# A nanobody against adenosylcobinamide kinase/guanylyltransferase

The surface this nanobody covers is a patch of helices and adjoining loops, where methionines and aromatic side chains lie among polar and charged groups. It belongs to the bifunctional adenosylcobinamide kinase/adenosylcobinamide-phosphate guanylyltransferase from Sporomusaceae. Nothing here is measured: the structures are predicted, and every effect comes from a computed assessment of the interface.

Target sequence: MDVAEIILVTGGARSGKSAFAERRVAAMAEQVGYIATAQAWDEEMRLRIEIHQQRRPAGWQTYEAPRQAASVLTKAAFETKAILFDCLTMFVTNCMCQKDFPLDPEDGQRYIAKETEALLRAAQQAPCPVVFVTNEVGLGIVPDNAMSRAFRDYAGWVNQQVASQAQQVFLVVSGLAVDVRRLAEAE

Starting nanobody (VHH, 120 residues): QVQLVESGGGLVQAGGSLRLSCAASGSVSSFLQMGWYRQAPGKQREVVATSLSSGITDYADSVKGRFTISRDNDKNTVDLQMNNLKPEDTADYYCRAIKLLPTGFLLFYWGQGTQVTVSS

Computed backbone of the complex, before any changes:
Amino acid sequence: MDVAEIILVTGGARSGKSAFAERRVAAMAEQVGYIATAQAWDEEMRLRIEIHQQRRPAGWQTYEAPRQAASVLTKAAFETKAILFDCLTMFVTNCMCQKDFPLDPEDGQRYIAKETEALLRAAQQAPCPVVFVTNEVGLGIVPDNAMSRAFRDYAGWVNQQVASQAQQVFLVVSGLAVDVRRLAEAE
Amino acid sequence: QVQLVESGGGLVQAGGSLRLSCAASGSVSSFLQMGWYRQAPGKQREVVATSLSSGITDYADSVKGRFTISRDNDKNTVDLQMNNLKPEDTADYYCRAIKLLPTGFLLFYWGQGTQVTVSS
């Protein structure tokens, strides 16, 4: 099997999934494009972003993608040899924070589907491997309001779409990674 | 746990001004976004203005130049100054807040609404 073109890394908060994804992509190439979806929305987020930046190898190129993630991925893929996309959860968050994001759940789903299709097309056409990081959703407490539930539904749906196109899917639990695609039941 | 309370609605003549205020429990700096939405009778709820915790603001085209959103993170408030009001601005106005959890998940909160009526 050739080098995997799309890899998905999922897990819970503080599972070690980011460290695993970073090690995985570093093993693929020295020239890594790090796509950052998080924004410095407040002081707490700014400090988190700063800490993460200090941990990354100095030679990685950072690309900011609070918007237009597909275009940013395409650009980064032409300029580097492997992509680490961090993360799909924030990709969904950024969509829902747009002023024009639909309040109607079905229209919201169509918006998310369009953005996700563009992102996946960019990843499929990339001349280098793309590693996506995400959060595992759907195992926690169901929120008691419709819009918070919609977020979980959108994020879960995006994770499934990316996984369906990924050659490898890793679940990280307590710092240990399992390739769940190798263990999954055939359809 | 988070509660949003709007105030400042009422009856005003066309061309007049109103200032809406929304007070939120908890630290406003922990909210990713606060904003104002409105719903006219028989219509779907629509965005009016949004303010990110960074201070970046955005407006619906129909209110640009007339409405100004402002946010006070120390007081956990978001205000909407509405100038040059028109009858089509008549609606129930709702405050919304978005909290970003450390897990990356979003929580949304809505206020109960305050009515604005603009008479011709």

Residues are numbered sequentially along each chain, not by an antibody scheme, and all mutations are in the binder. At the outset, CDR3 lies along the target's T89, T93, M96, M147 and F151. CDR1 and CDR2 meet the target's W41, C97 and K99, while framework side chains gather around its L103. Each variant is built on the running best and compared with it.

## 1. P102Q

The binder's P102, in CDR3, only grazes the target's R48. The predicted affinity of the P102Q variant, set against the running best, comes out about even. Glutamine makes the same faint contact, so neither the rigid ring nor a polar amide seems to matter much here. Proline stays.

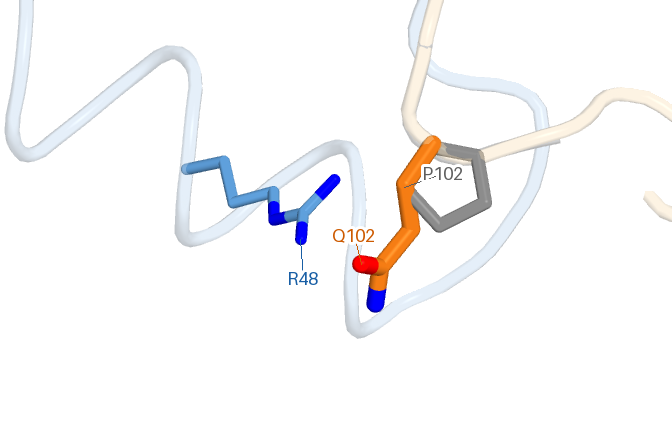
P102Q beside the target's R48, with the old side chain in gray, the new one in orange and target residues in blue. In every panel, a dashed line is a polar contact in that particular model; the text counts only contacts that most of the models share.

## 2. Q33W

In CDR1, Q33 forms a hydrogen bond to the backbone of the target's C97. Under Q33W, the modelled interface becomes far weaker. The variant has no reliable predicted placement on the target, so its contacts cannot be read. Tryptophan probably cannot reproduce the amide's bond, and its bulk may crowd the site. Glutamine is retained.

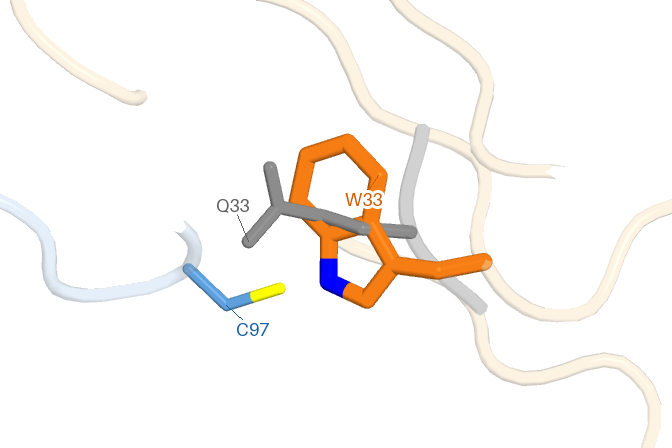
Q33W with the target's C97.

## 3. L107V

L107 of CDR3 brushes the target's S148. The computed effect of L107V on binding is roughly neutral. Valine lightly touches the target's N145 and S148. Leucine apparently contributes little in this design, so shortening it costs little, and the starting sequence remains the running best.

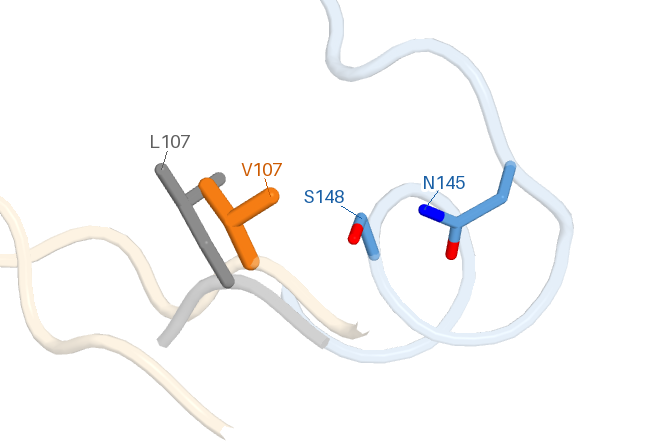
L107V with the target's N145 and S148.

## 4. G104K

G104 in CDR3 has no side chain and uses its backbone to hydrogen-bond with the target's T93. With G104K, the binder is expected to bind much more tightly. Lysine rests against the target's T89 and N135, and the bond to T93 is no longer seen. Its long hydrocarbon stem likely fills space that glycine leaves empty. The target's acidic D42 and E44 are in the vicinity, but no salt bridge appears, so packing is the better-supported explanation. G104K becomes the running best.

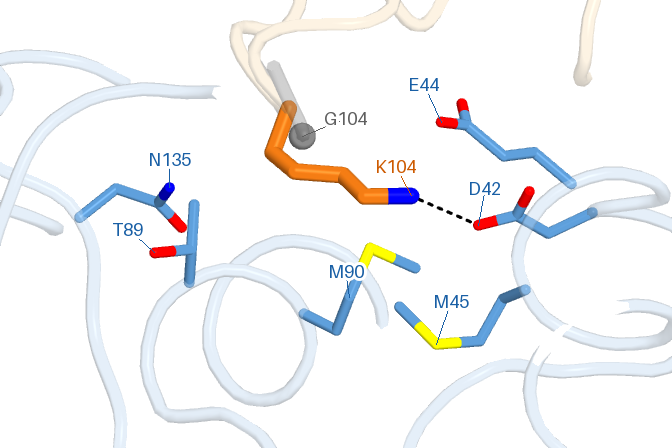
G104K among the target's D42, E44, M45, T89, M90 and N135.

## 5. R96E

The binder's R96, at the base of CDR3, makes glancing contact with the target's M96, L103 and M147. R96E is expected to weaken binding severely, and the prediction no longer settles on a bound arrangement. Such light contacts hardly account for a loss this large. A negative charge may be poorly tolerated beside these nonpolar residues, or arginine may help support the binder's own loop. The mutation is dropped.

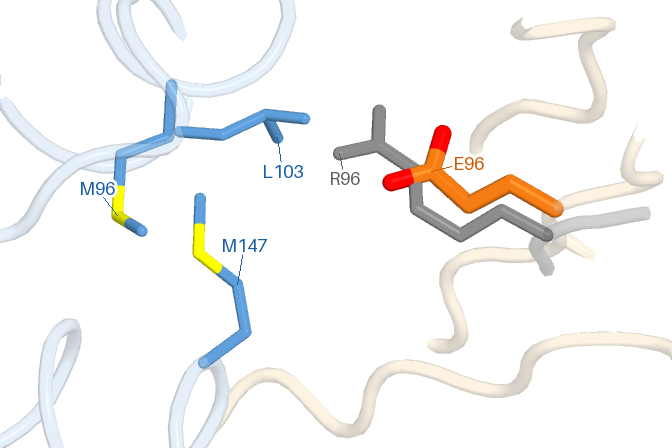
R96E near the target's M96, L103 and M147.

## 6. L52K

L52 in CDR2 has no consistent contact with the target. In predicted affinity, the L52K variant comes out level with the running best. Lysine reaches just to the target's Q39, W41 and C97, none of which offers an opposite charge. It probably stays too loosely engaged to help, and leucine is kept.

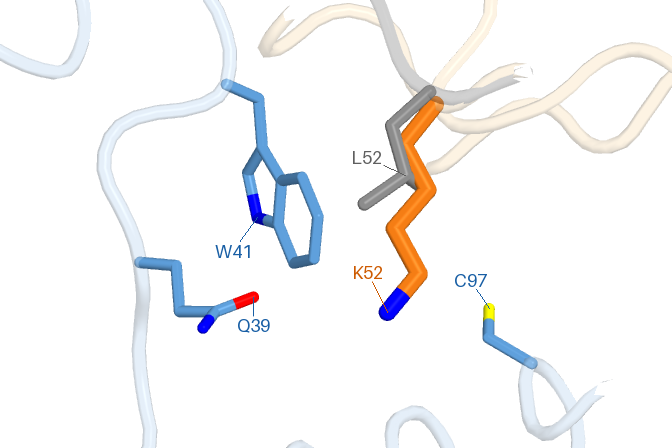
L52K with the target's Q39, W41 and C97.

## 7. D58G

D58, also in CDR2, lies against the target's K99. Under D58G, the interface is predicted to become weaker. Glycine keeps only a trace of that contact, and new packing between the binder's S53 and the target's W41 does not make up for it. The likely cost is the lost side-chain contact, perhaps along with a favorable charge near the lysine. Aspartate stays.

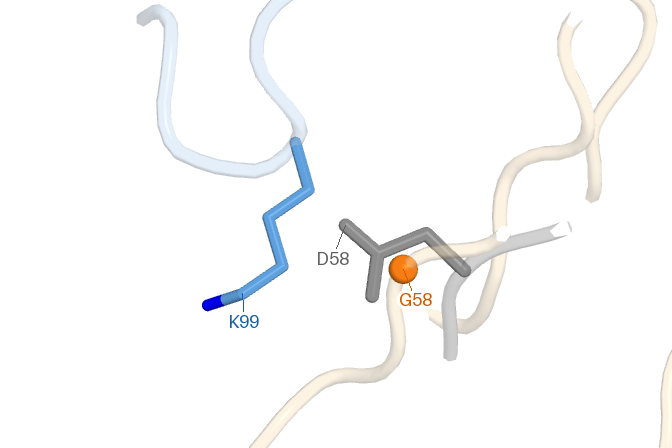
D58G beside the target's K99.

## 8. F108M

F108 in CDR3 sets its side chain against the target's M96, M147 and S148, while its backbone hydrogen-bonds to N145 and S148. The modelled effect of F108M on binding is about neutral. Methionine keeps the contact with M147 and the bond to N145 but gives up the rest.

The neighbors shift as well. The binder's I98 gains the target's M147, and its F105 exchanges V137 for V142 and S148, while its K104 leaves T89 and N135. These gains and losses appear to cancel, suggesting that a long, flexible hydrophobe can stand in for the ring. F108 is retained.

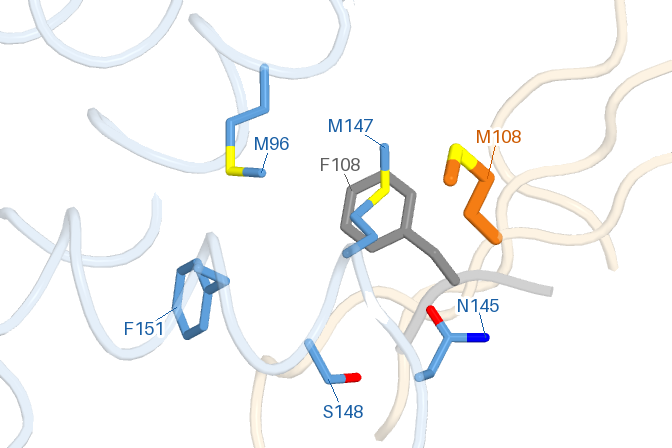
F108M with the target's M96, N145, M147, S148 and F151.

## 9. L106R

The binder's L106, in CDR3, nestles against the target's T93 and F151. With L106R, the binder is expected to bind far less tightly, and no dependable model of the complex emerges. The site is largely nonpolar, with the target's M90 and M96 nearby. Arginine would plausibly be both too long and too costly to strip of water there. Leucine stays.

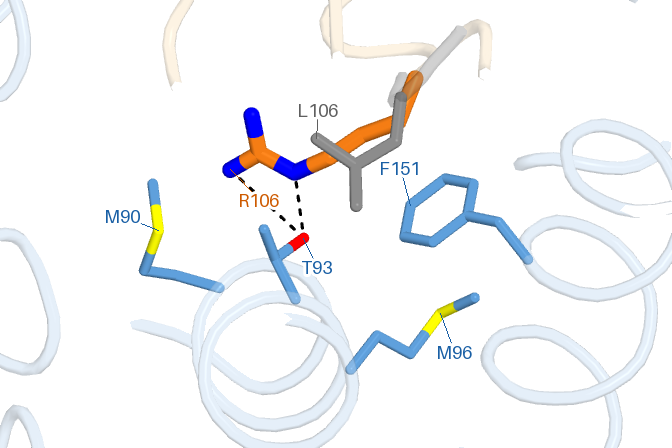
L106R among the target's M90, T93, M96 and F151.

## 10. L106H

The same leucine, still in contact with the target's T93 and F151, is next replaced by histidine. L106H is expected to weaken binding sharply, again leaving the binder's placement uncertain. Histidine is shorter than arginine and usually uncharged, so charge alone is an unlikely explanation. Its polarity or its flat ring may suit the site poorly. It is not carried forward.

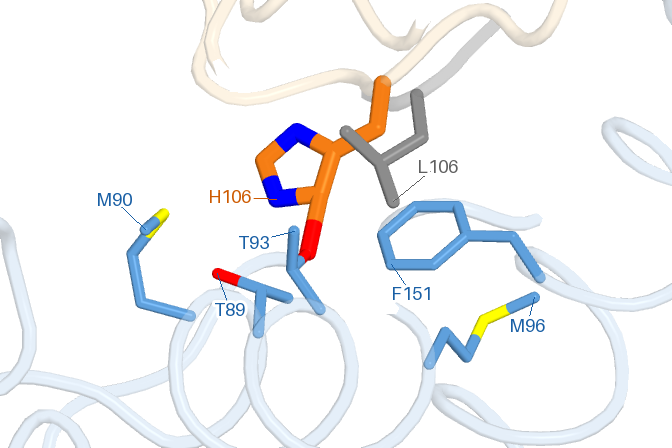
L106H among the target's T89, M90, T93, M96 and F151.

## 11. R96L

This mutation puts a nonpolar side chain where the binder's R96 skims the target's M96, L103 and M147. The computed affinity of the R96L variant comes out behind the running best. Leucine makes no lasting target contact, and the binder's Q33 loses its hydrogen bond to the target's C97. Since both glutamate and leucine do worse, arginine may use its length and charge to organize neighboring residues. R96 is kept.

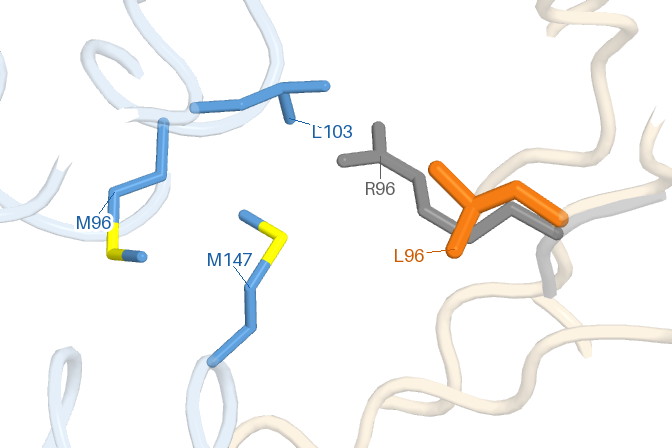
R96L near the target's M96, L103 and M147.

## 12. L106F

Phenylalanine now takes the place of the binder's L106 against the target's T93 and F151. Under L106F, the predicted interface becomes much weaker, with no trustworthy bound structure to inspect. Hydrophobicity is evidently not enough. Arginine, histidine and phenylalanine all fare badly, which suggests a tight site that matches leucine's compact, branched shape. L106 remains.

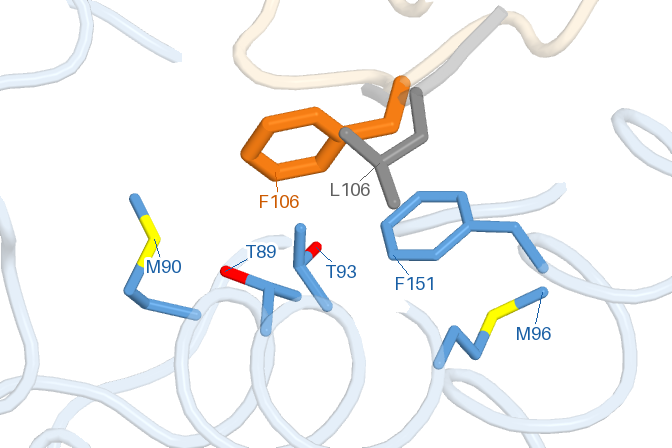
L106F among the target's T89, M90, T93, M96 and F151.

## 13. S30R

S30 in CDR1 does not regularly touch the target. The predicted effect of S30R on binding is positive. Arginine reaches the target's W41, though only lightly. A guanidinium group can interact favorably with a tryptophan ring, but this contact is too faint to establish the cause. S30R joins G104K in the running best.

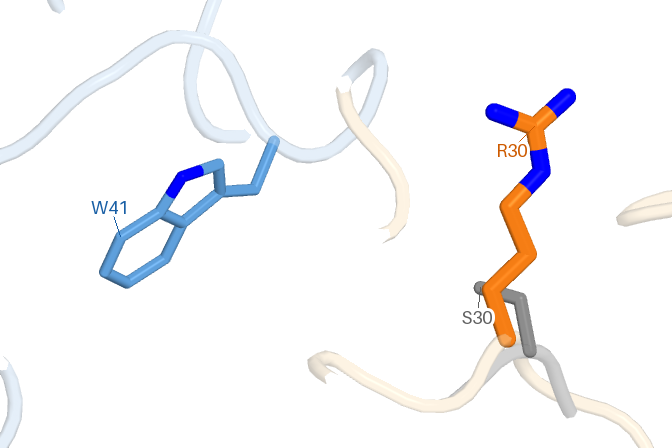
S30R with the target's W41.

## 14. L107Y

In the running best, the binder's L107 now leans on the target's P143. With L107Y, the binder is expected to bind more tightly. Tyrosine keeps P143, adds packing against S148 and forms a hydrogen bond to D144, while the binder's F105 also comes into contact with P143. A ring bearing a hydroxyl seems well matched to this loop, offering a flat face to proline and a polar partner to its neighbor. Neither leucine nor valine has these features. L107Y is carried forward.

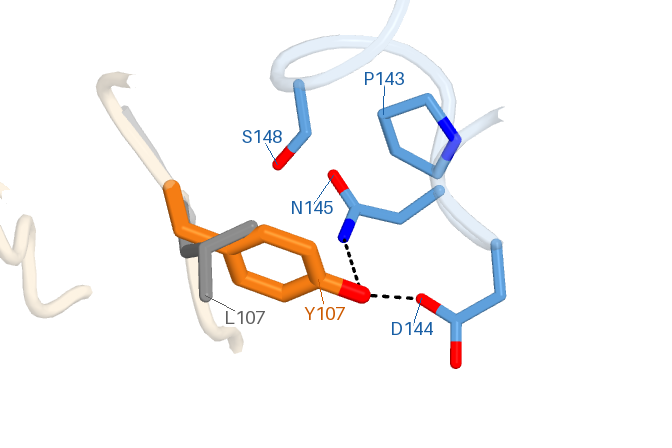
L107Y with the target's P143, D144, N145 and S148.

## 15. F108V

The binder's F108 still covers the target's M96, M147 and S148, with backbone bonds to N145 and S148. F108V is expected to weaken binding. Valine holds on to M147 and the bond to S148, but loses the other contacts, and the binder's Y107 comes away from the target's P143.

The binder's Q33 and L52 gain packing with the target's C97, and its K104 is no longer close to the like-charged target R48, yet these changes do not compensate. Given that methionine is tolerated, valine is probably too short, or its branching near the backbone disturbs the loop. Phenylalanine stays.

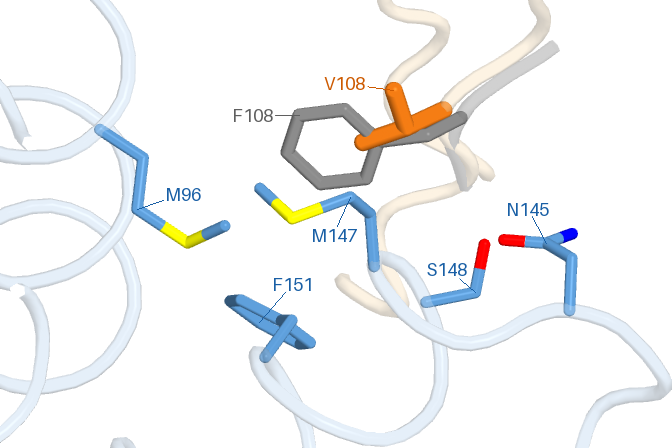
F108V with the target's M96, N145, M147, S148 and F151.

## 16. Y107W

The binder's Y107 lies against the target's P143 and S148 and hydrogen-bonds to D144. The predicted affinity of the Y107W variant falls behind that of the running best. Tryptophan retains only P143, although the binder's L52 picks up a contact with the target's W41. A larger ring apparently cannot replace tyrosine's fit and hydrogen bond, so Y107 is kept.

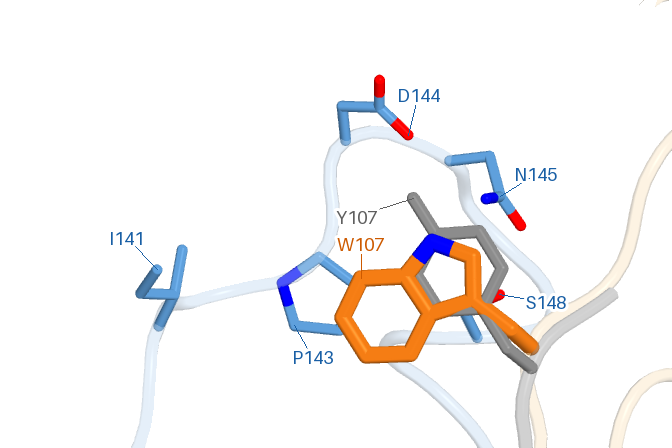
Y107W with the target's I141, P143, D144, N145 and S148.

## The resulting design

The best design overall is S30R/G104K/L107Y. It is predicted to bind far better than the starting nanobody, and its interface is modelled with confidence.

Final sequence: QVQLVESGGGLVQAGGSLRLSCAASGSVSRFLQMGWYRQAPGKQREVVATSLSSGITDYADSVKGRFTISRDNDKNTVDLQMNNLKPEDTADYYCRAIKLLPTKFLYFYWGQGTQVTVSS

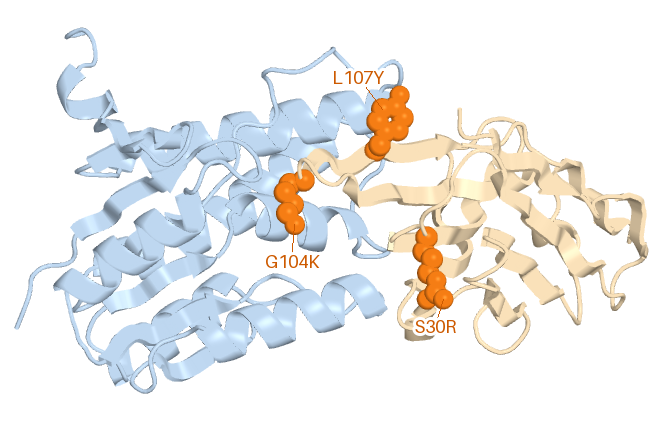
The final complex, with the target in pale blue, the binder in pale orange and the side chains that differ from the start as orange spheres.

## What this target wants from a binder

The predictions favor a closely fitted, mostly hydrophobic CDR3. Binder position 106 calls for leucine against the target's T93, M96 and F151. Position 108 needs a long hydrophobe, phenylalanine or methionine, over M147. Tyrosine is preferred at 107, where it serves both P143 and D144. Lysine is much preferred to glycine at 104, by the target's N135, even though it ends up near the like-charged R48.

Elsewhere, the models favor the binder's Q33 for the backbone of C97, D58 against K99, R30 near W41, and R96 at the base of CDR3. Binder positions 52 and 102 tolerate the one substitution tried at each. The binder's F105, spanning the target's V137, P143, F151 and R152, is untested. So are its S53 and S54 bonds to W41 and its framework contacts around L103.

The changes the predictions argue against most strongly are charged or ring-bearing side chains at binder position 106, tryptophan at 33 and glutamate at 96. Smaller predicted losses come with glycine at 58, leucine at 96, valine at 108 and tryptophan in place of tyrosine at 107.